# Designing a Minibinder Against an Acinetobacter HxlR Family Regulator

The target was an HxlR family transcriptional regulator from Acinetobacter, possibly a single domain of it: MADFMKENAETLSEDDQCNLMFIVALKNAMNVINGKWKLAIVATMIKQPRRFNEIERLLQGITPRMISKELKELELNNVVEKIESHDETTGKTTSMYDLTSSGRRLEKLMVQMAVWGQEHKESLK

The starting design was a 94-residue minibinder: SRSEERRRALEEEIKKIEESDDAKSPLGQALLRVVRALLEIVDNELGAELVDVYIKALRDAKDDDDKISAHNMGAAFVAAYGSDSAVDFLLAPQ

Folding the sequences together gives this model.
């Protein structure tokens, strides 16, 4: 995709090249966040890292198997990272999930998408 | 004020759920916890706009799938912008 876009951009005006690159950038973002659960899982981590069972408790209708799958995909896309947290009270080490710097940049986008989506739905009534 | 309107709307939704058949279901109880936790966000500059989004989603919900989607939206908003006590309230065992 990127190579095709570069080749076609070289035959276009500078304005058309910018528009084409913008469209490719939008598709890249959608490839990262596409799916039923990814944004919901990301949102649970905006304030602080979360343990797996906290994500499970916060969300309805998702299974542990699906949470694990979505977290793995988010890790592969460098949106989420797994960190270890040591619990001084129990002496146990637990795994937590936190947003990367790339993942934290999604926050403002997600808020804007939520507001737009609901306003759009209201306009259809 | 906008905060008072949002608070009143959330309190209306609580009453609706408590008076419905959903009041006894696990999903209805999860919804009640989220709506109560969202009351903490109504005065928060960043979170208050999201409360409007949540209220519309909850009022428009037609089936359990819509209610699950609304719940997850609300829980995410509390997790992102709620106080530690609001999040702890949501995470508390039933």

The site was largely helical. Binder helix 3 lay against target V111, Q118 and K125. Helix 4 ran from target Q60 to T44, I46 and E107, while the following loop and helix 5 met target K47, E54, R57 and L58.

All structures and outcomes were computed rather than measured, with each change judged by how a model rated the predicted interface. Each mutant was made from the current lead, the best design up to that point.

## Helices 4 and 5

The first mutant, A to E at position 80, was a far poorer predicted binder than the starting design. In helix 4, A80 had rested against target I46; with glutamate, the model could not place the binder reliably. A larger, charged side chain probably suited this nonpolar contact badly.

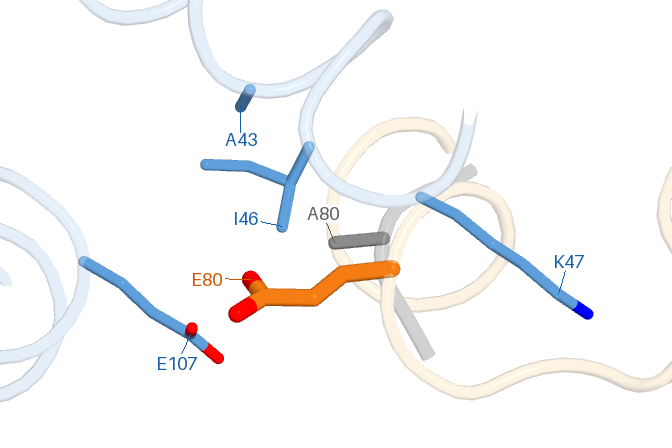
A to E at position 80, with the old side chain gray, the new one orange, and target A43, I46, K47 and E107 blue. In every panel, a dashed line is a polar contact in that particular model; some don't hold up in repeat predictions, and the text doesn't count them.

With L to H at position 91, computed binding went down. L91, in helix 5, had lain across target E54, R57 and L58, its backbone hydrogen bonding to R57. The mutant's placement was uncertain, but a polar ring may have matched those side chains' hydrocarbon portions less well than leucine.

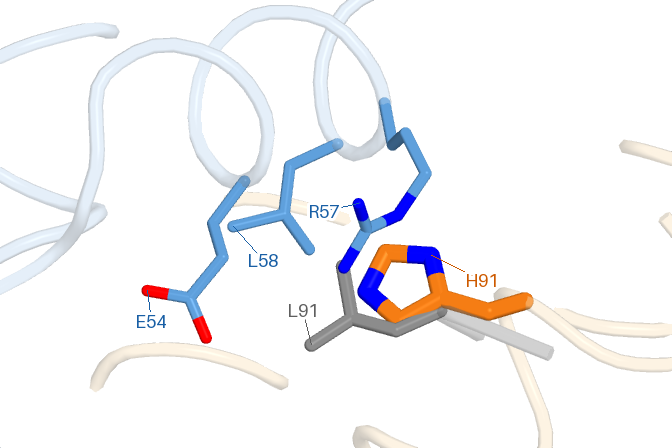
L to H at position 91, beside target E54, R57 and L58.

Changing A to Q at position 79 was computed to be strongly unfavorable. This helix 4 alanine had touched target T44 and made a backbone hydrogen bond to R50. No dependable complex emerged, suggesting that so close an approach left little room for glutamine.

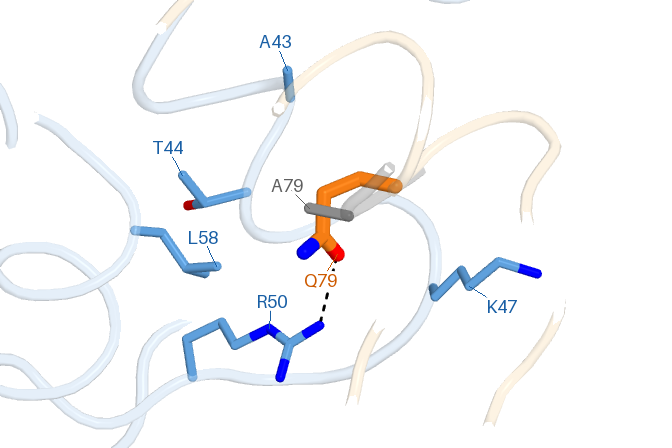
A to Q at position 79, near target T44, R50 and L58.

The next mutant combined H to R at position 71, V to E at position 87 and P to S at position 93, and was a better predicted binder. In helix 4, R71 kept histidine's contact with target Q60 and its hydrogen bond to the L58 backbone. In helix 5, V87 had only grazed target R50, whereas E87 formed salt bridges with K47 and R50. P93 had brushed target R57; S93 made no lasting contact.

Elsewhere, binder A79 gained contact with target L58 and binder L90 lost it, while binder A30 and I68 parted from target Q60. No single change could be credited, and all three passed into the current lead.

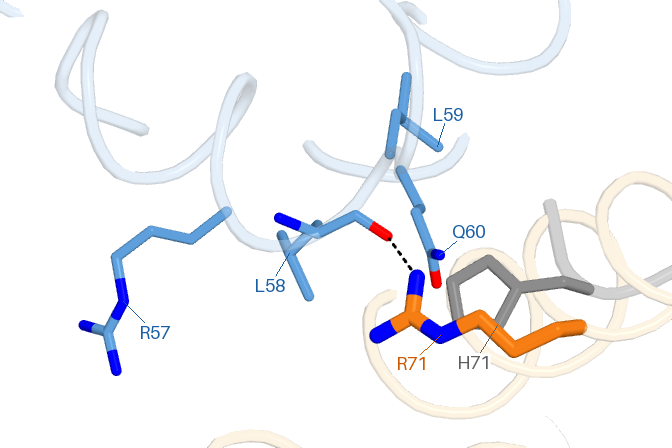
H to R at position 71, with target R57, L58, L59 and Q60.

L to P at position 91 sent computed binding sharply down. Proline still touched target R57, but leucine's contact with L58 and its backbone hydrogen bond to R57 disappeared. Proline may also have distorted the helix. As with histidine, the result suggested that leucine's nonpolar shape mattered.

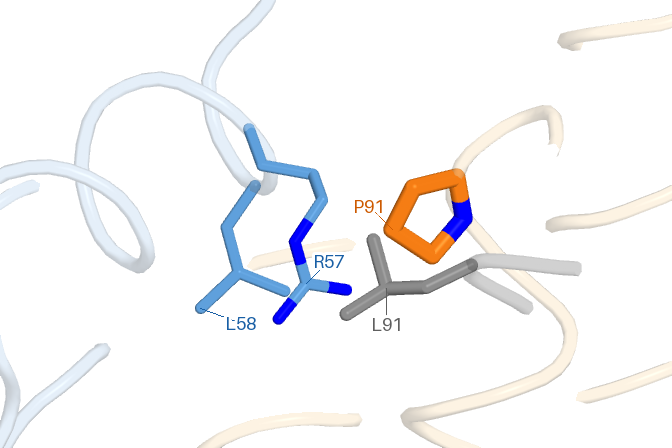
L to P at position 91, facing target R57 and L58.

## Helix 3 and the region around the helix 4–5 loop

Together, E to R at position 49, V to A at position 53 and Y to R at position 81 made a much poorer predicted binder. In helix 3, E49 had skimmed target V111 and V115, and V53 had nestled against A114, V115 and Q118. In helix 4, Y81 had contacted target I46 and E107, hydrogen bonding to the latter. The model found no convincing arrangement. Lost nonpolar packing was a plausible cause, but the changes could not be separated.

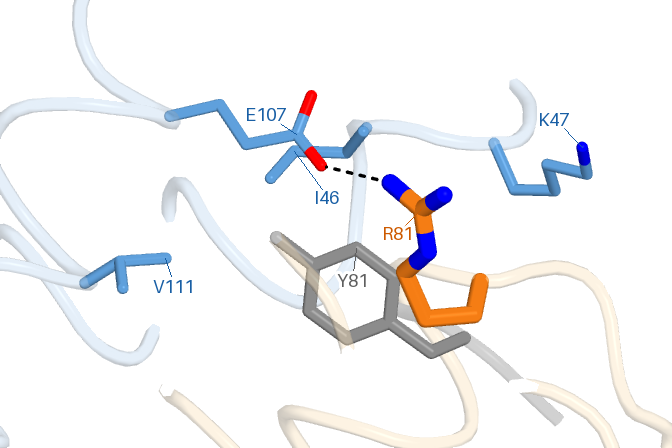
Y to R at position 81, among target I46, K47, E107 and V111.

S to Q at position 83 was computed to be unfavorable. Both side chains made only marginal contact with target K47 from this loop, so the contacts did not explain the decline.

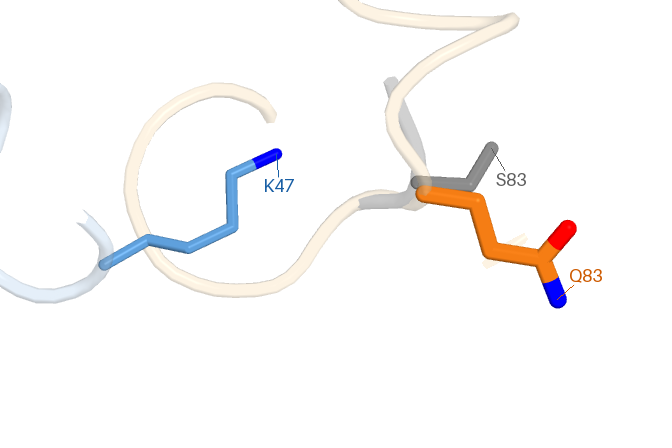
S to Q at position 83, next to target K47.

When A to I at position 79, E to R at position 87 and L to K at position 91 were combined, computed binding fell steeply. A79 had fitted against target T44 and L58, E87 had paired with target K47 and R50, and L91 had covered target R57 and L58. The mutant had no trustworthy placement. Crowding at 79 and added positive charge beside a basic surface could both have contributed.

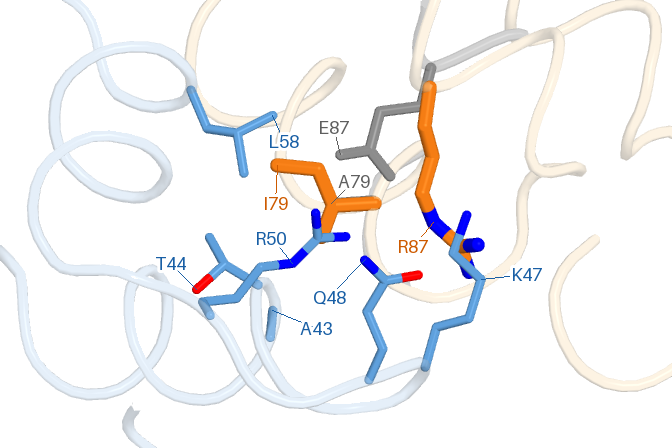
A to I at position 79 and E to R at position 87, overlaid on the earlier design's pose near target T44, K47, R50 and L58.

K to Q at position 56 left computed binding about the same, and was not kept. Either residue lay against target Q118 and E122 from helix 3, so the positive charge appeared dispensable.

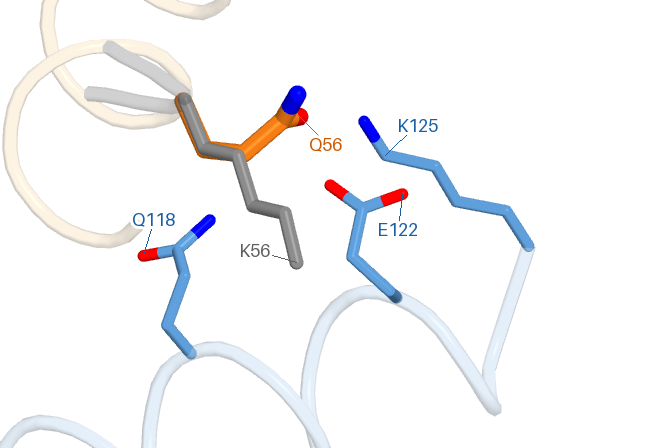
K to Q at position 56, opposite target Q118, E122 and K125.

## Along helix 4

R to V at position 71 gave a far poorer predicted binder. Valine lost the hydrogen bond to the backbone of target L58 and scarcely reached Q60. Histidine and arginine had both made these contacts, implying a need for reach and a hydrogen bond donor.

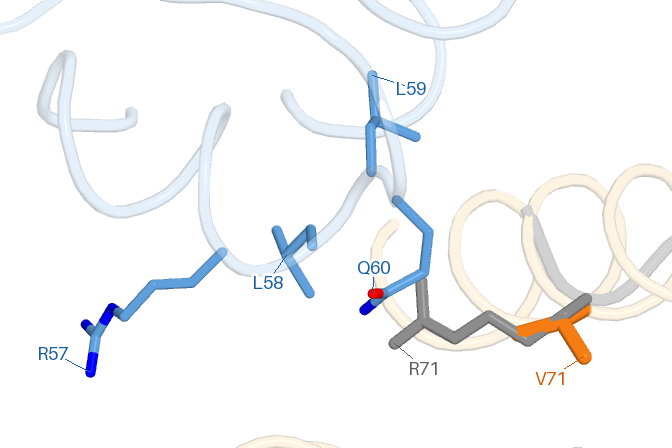
R to V at position 71, alongside target R57, L58, L59 and Q60.

The combination of N to W at position 72, A to E at position 79 and D to N at position 84 was computed to be highly unfavorable. N72 had contacted target L59 and Q60, hydrogen bonding to the Q60 backbone. A79 had sat against target T44 and L58, and D84, in helix 5, had formed a salt bridge with target K47. No reliable complex was predicted; added bulk, lost charge pairing or both might have been responsible.

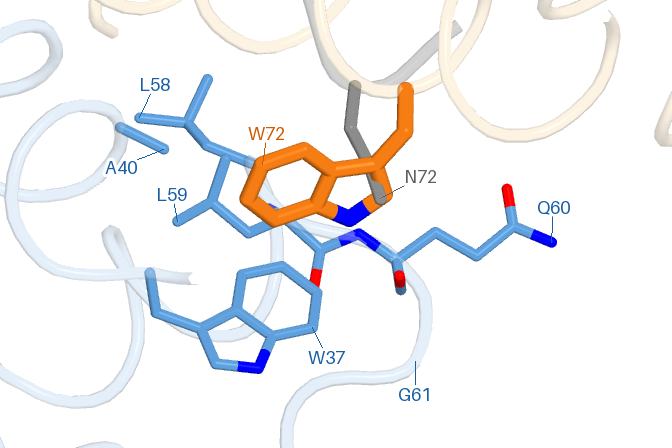
N to W at position 72, superimposed on the earlier design's pose near target W37, A40, L59 and Q60.

After Y to F at position 81, computed binding dropped greatly. The ring still touched target E107 and exchanged contact with I46 for V111, but the hydrogen bond to E107 was gone. Since only a hydroxyl had been removed, that bond probably helped anchor the ring.

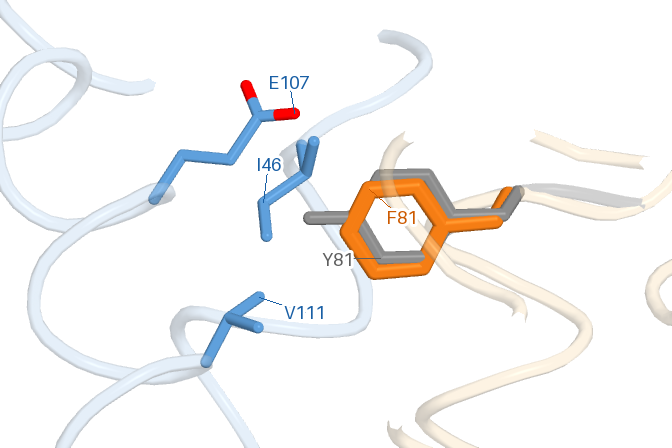
Y to F at position 81, with target I46, E107 and V111.

A mutant carrying K to H at position 56, A to D at position 79 and A to D at position 80 was much less likely to bind, by the model. K56 had met target Q118 and E122, and the alanines had fitted against target T44, L58 and I46. The new arrangement was uncertain. Burying adjacent carboxylates would likely be costly, consistent with the earlier single changes at 79 and 80, though no change was isolated here.

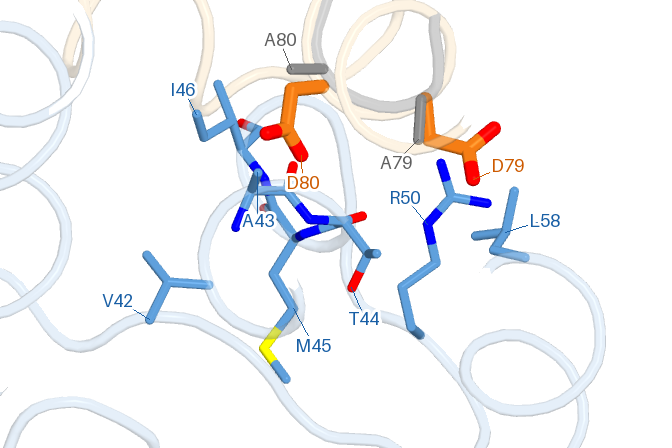
A to D at positions 79 and 80, laid over the earlier design's pose near target T44, I46, R50 and L58.

## The loops and flanking helices

L to K at position 46 was computed to be favorable, and this mutant became the current lead. The loop leucine had leaned on target E107, while lysine only brushed E107 and V111. A positive charge may have suited the nearby glutamate, but no salt bridge appeared, and the contacts alone did not explain the gain.

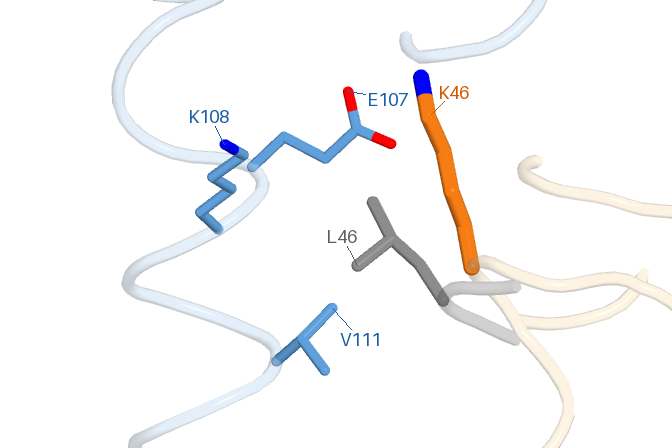
L to K at position 46, near target E107, K108 and V111.

Tried again in this background, K to Q at position 56 gave an essentially equivalent predicted binder. Contact with target Q118 persisted, and binder D60 no longer sat near the like-charged target E122. That brought no evident benefit, and lysine stayed.

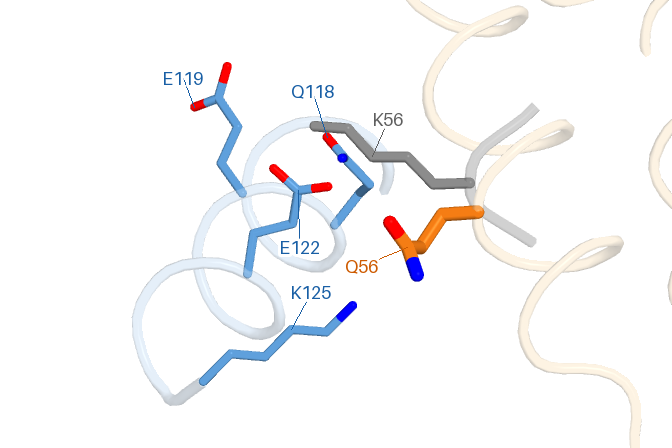
K to Q at position 56, with target Q118, E119, E122 and K125.

G to Q at position 82 made the design far less likely to bind, by the model. The glycine backbone had hydrogen bonded to target K47, and the mutant could not be positioned with confidence. The loop may have required backbone angles that glycine adopts most easily.

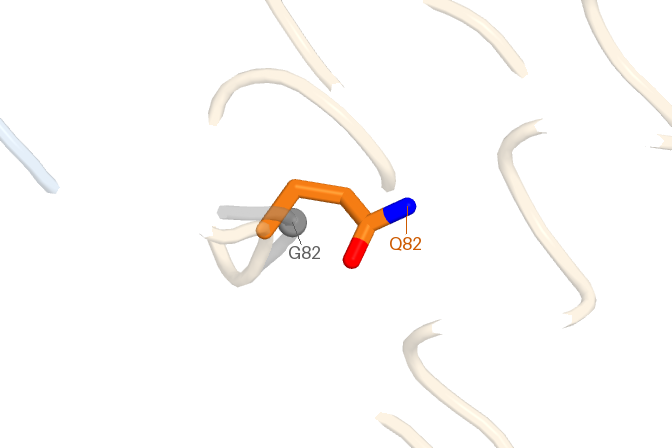
G to Q at position 82, with no target residue near enough to be drawn.

With E to V at position 87, computed binding went up, and the current lead regained its original valine. The salt bridges to target K47 and R50 gave way to a glancing contact with R50. Meanwhile, binder L91 gained a backbone hydrogen bond to target R57, and binder Q94 lost its hydrogen bond to the R57 backbone. Helix 5 may have settled differently, and salt bridges do not always repay the cost of stripping water from their charges.

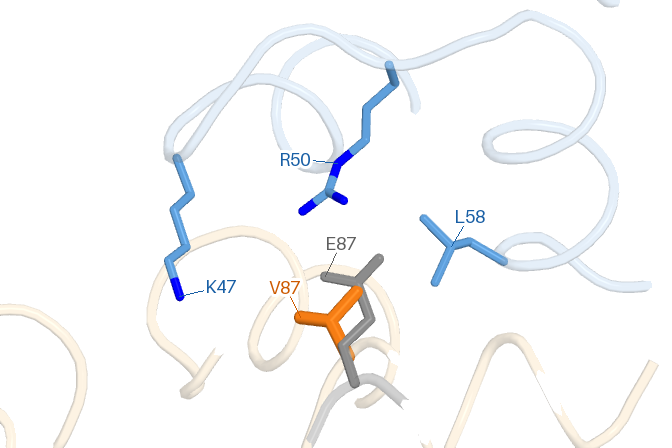
E to V at position 87, beside target K47, R50 and L58.

## What the target wanted

The best design overall carried L to K at position 46, H to R at position 71 and P to S at position 93, and was a far better predicted binder than the start, with a confidently modelled interface.

Its sequence was: SRSEERRRALEEEIKKIEESDDAKSPLGQALLRVVRALLEIVDNEKGAELVDVYIKALRDAKDDDDKISARNMGAAFVAAYGSDSAVDFLLASQ

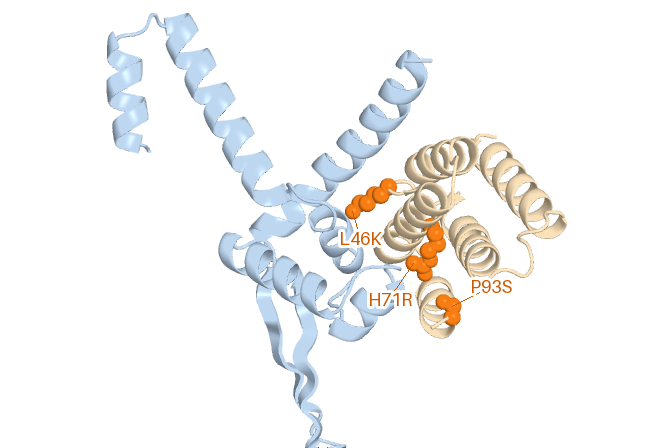
The final complex, with the target pale blue, the binder pale orange and side chains differing from the start as orange spheres.

The predictions favored a close fit from binder positions 79 to 82: alanines against target T44, L58 and I46, a tyrosine hydrogen bonding to target E107, and a glycine beside target K47. They also favored a long hydrogen bond donor at 71, reaching the target L58 backbone, and leucine at 91 against target R57 and L58. Lysine was preferred to leucine at 46, while 56 accepted lysine or glutamine.

Other modelled contacts were never tested individually. Binder L50 and V53 covered the target's nonpolar V111, A114 and V115 patch, and binder N72 hydrogen bonded to the target Q60 backbone. Binder D84 paired with target K47, and binder D60 with target K121 and K125.

The predictions disfavored larger polar or charged residues at 79 and 80, removing the hydroxyl at 81, glutamine at 82 or 83, valine at 71, and histidine or proline at 91. At 87 they favored valine over glutamate, despite the salt bridges that glutamate offered.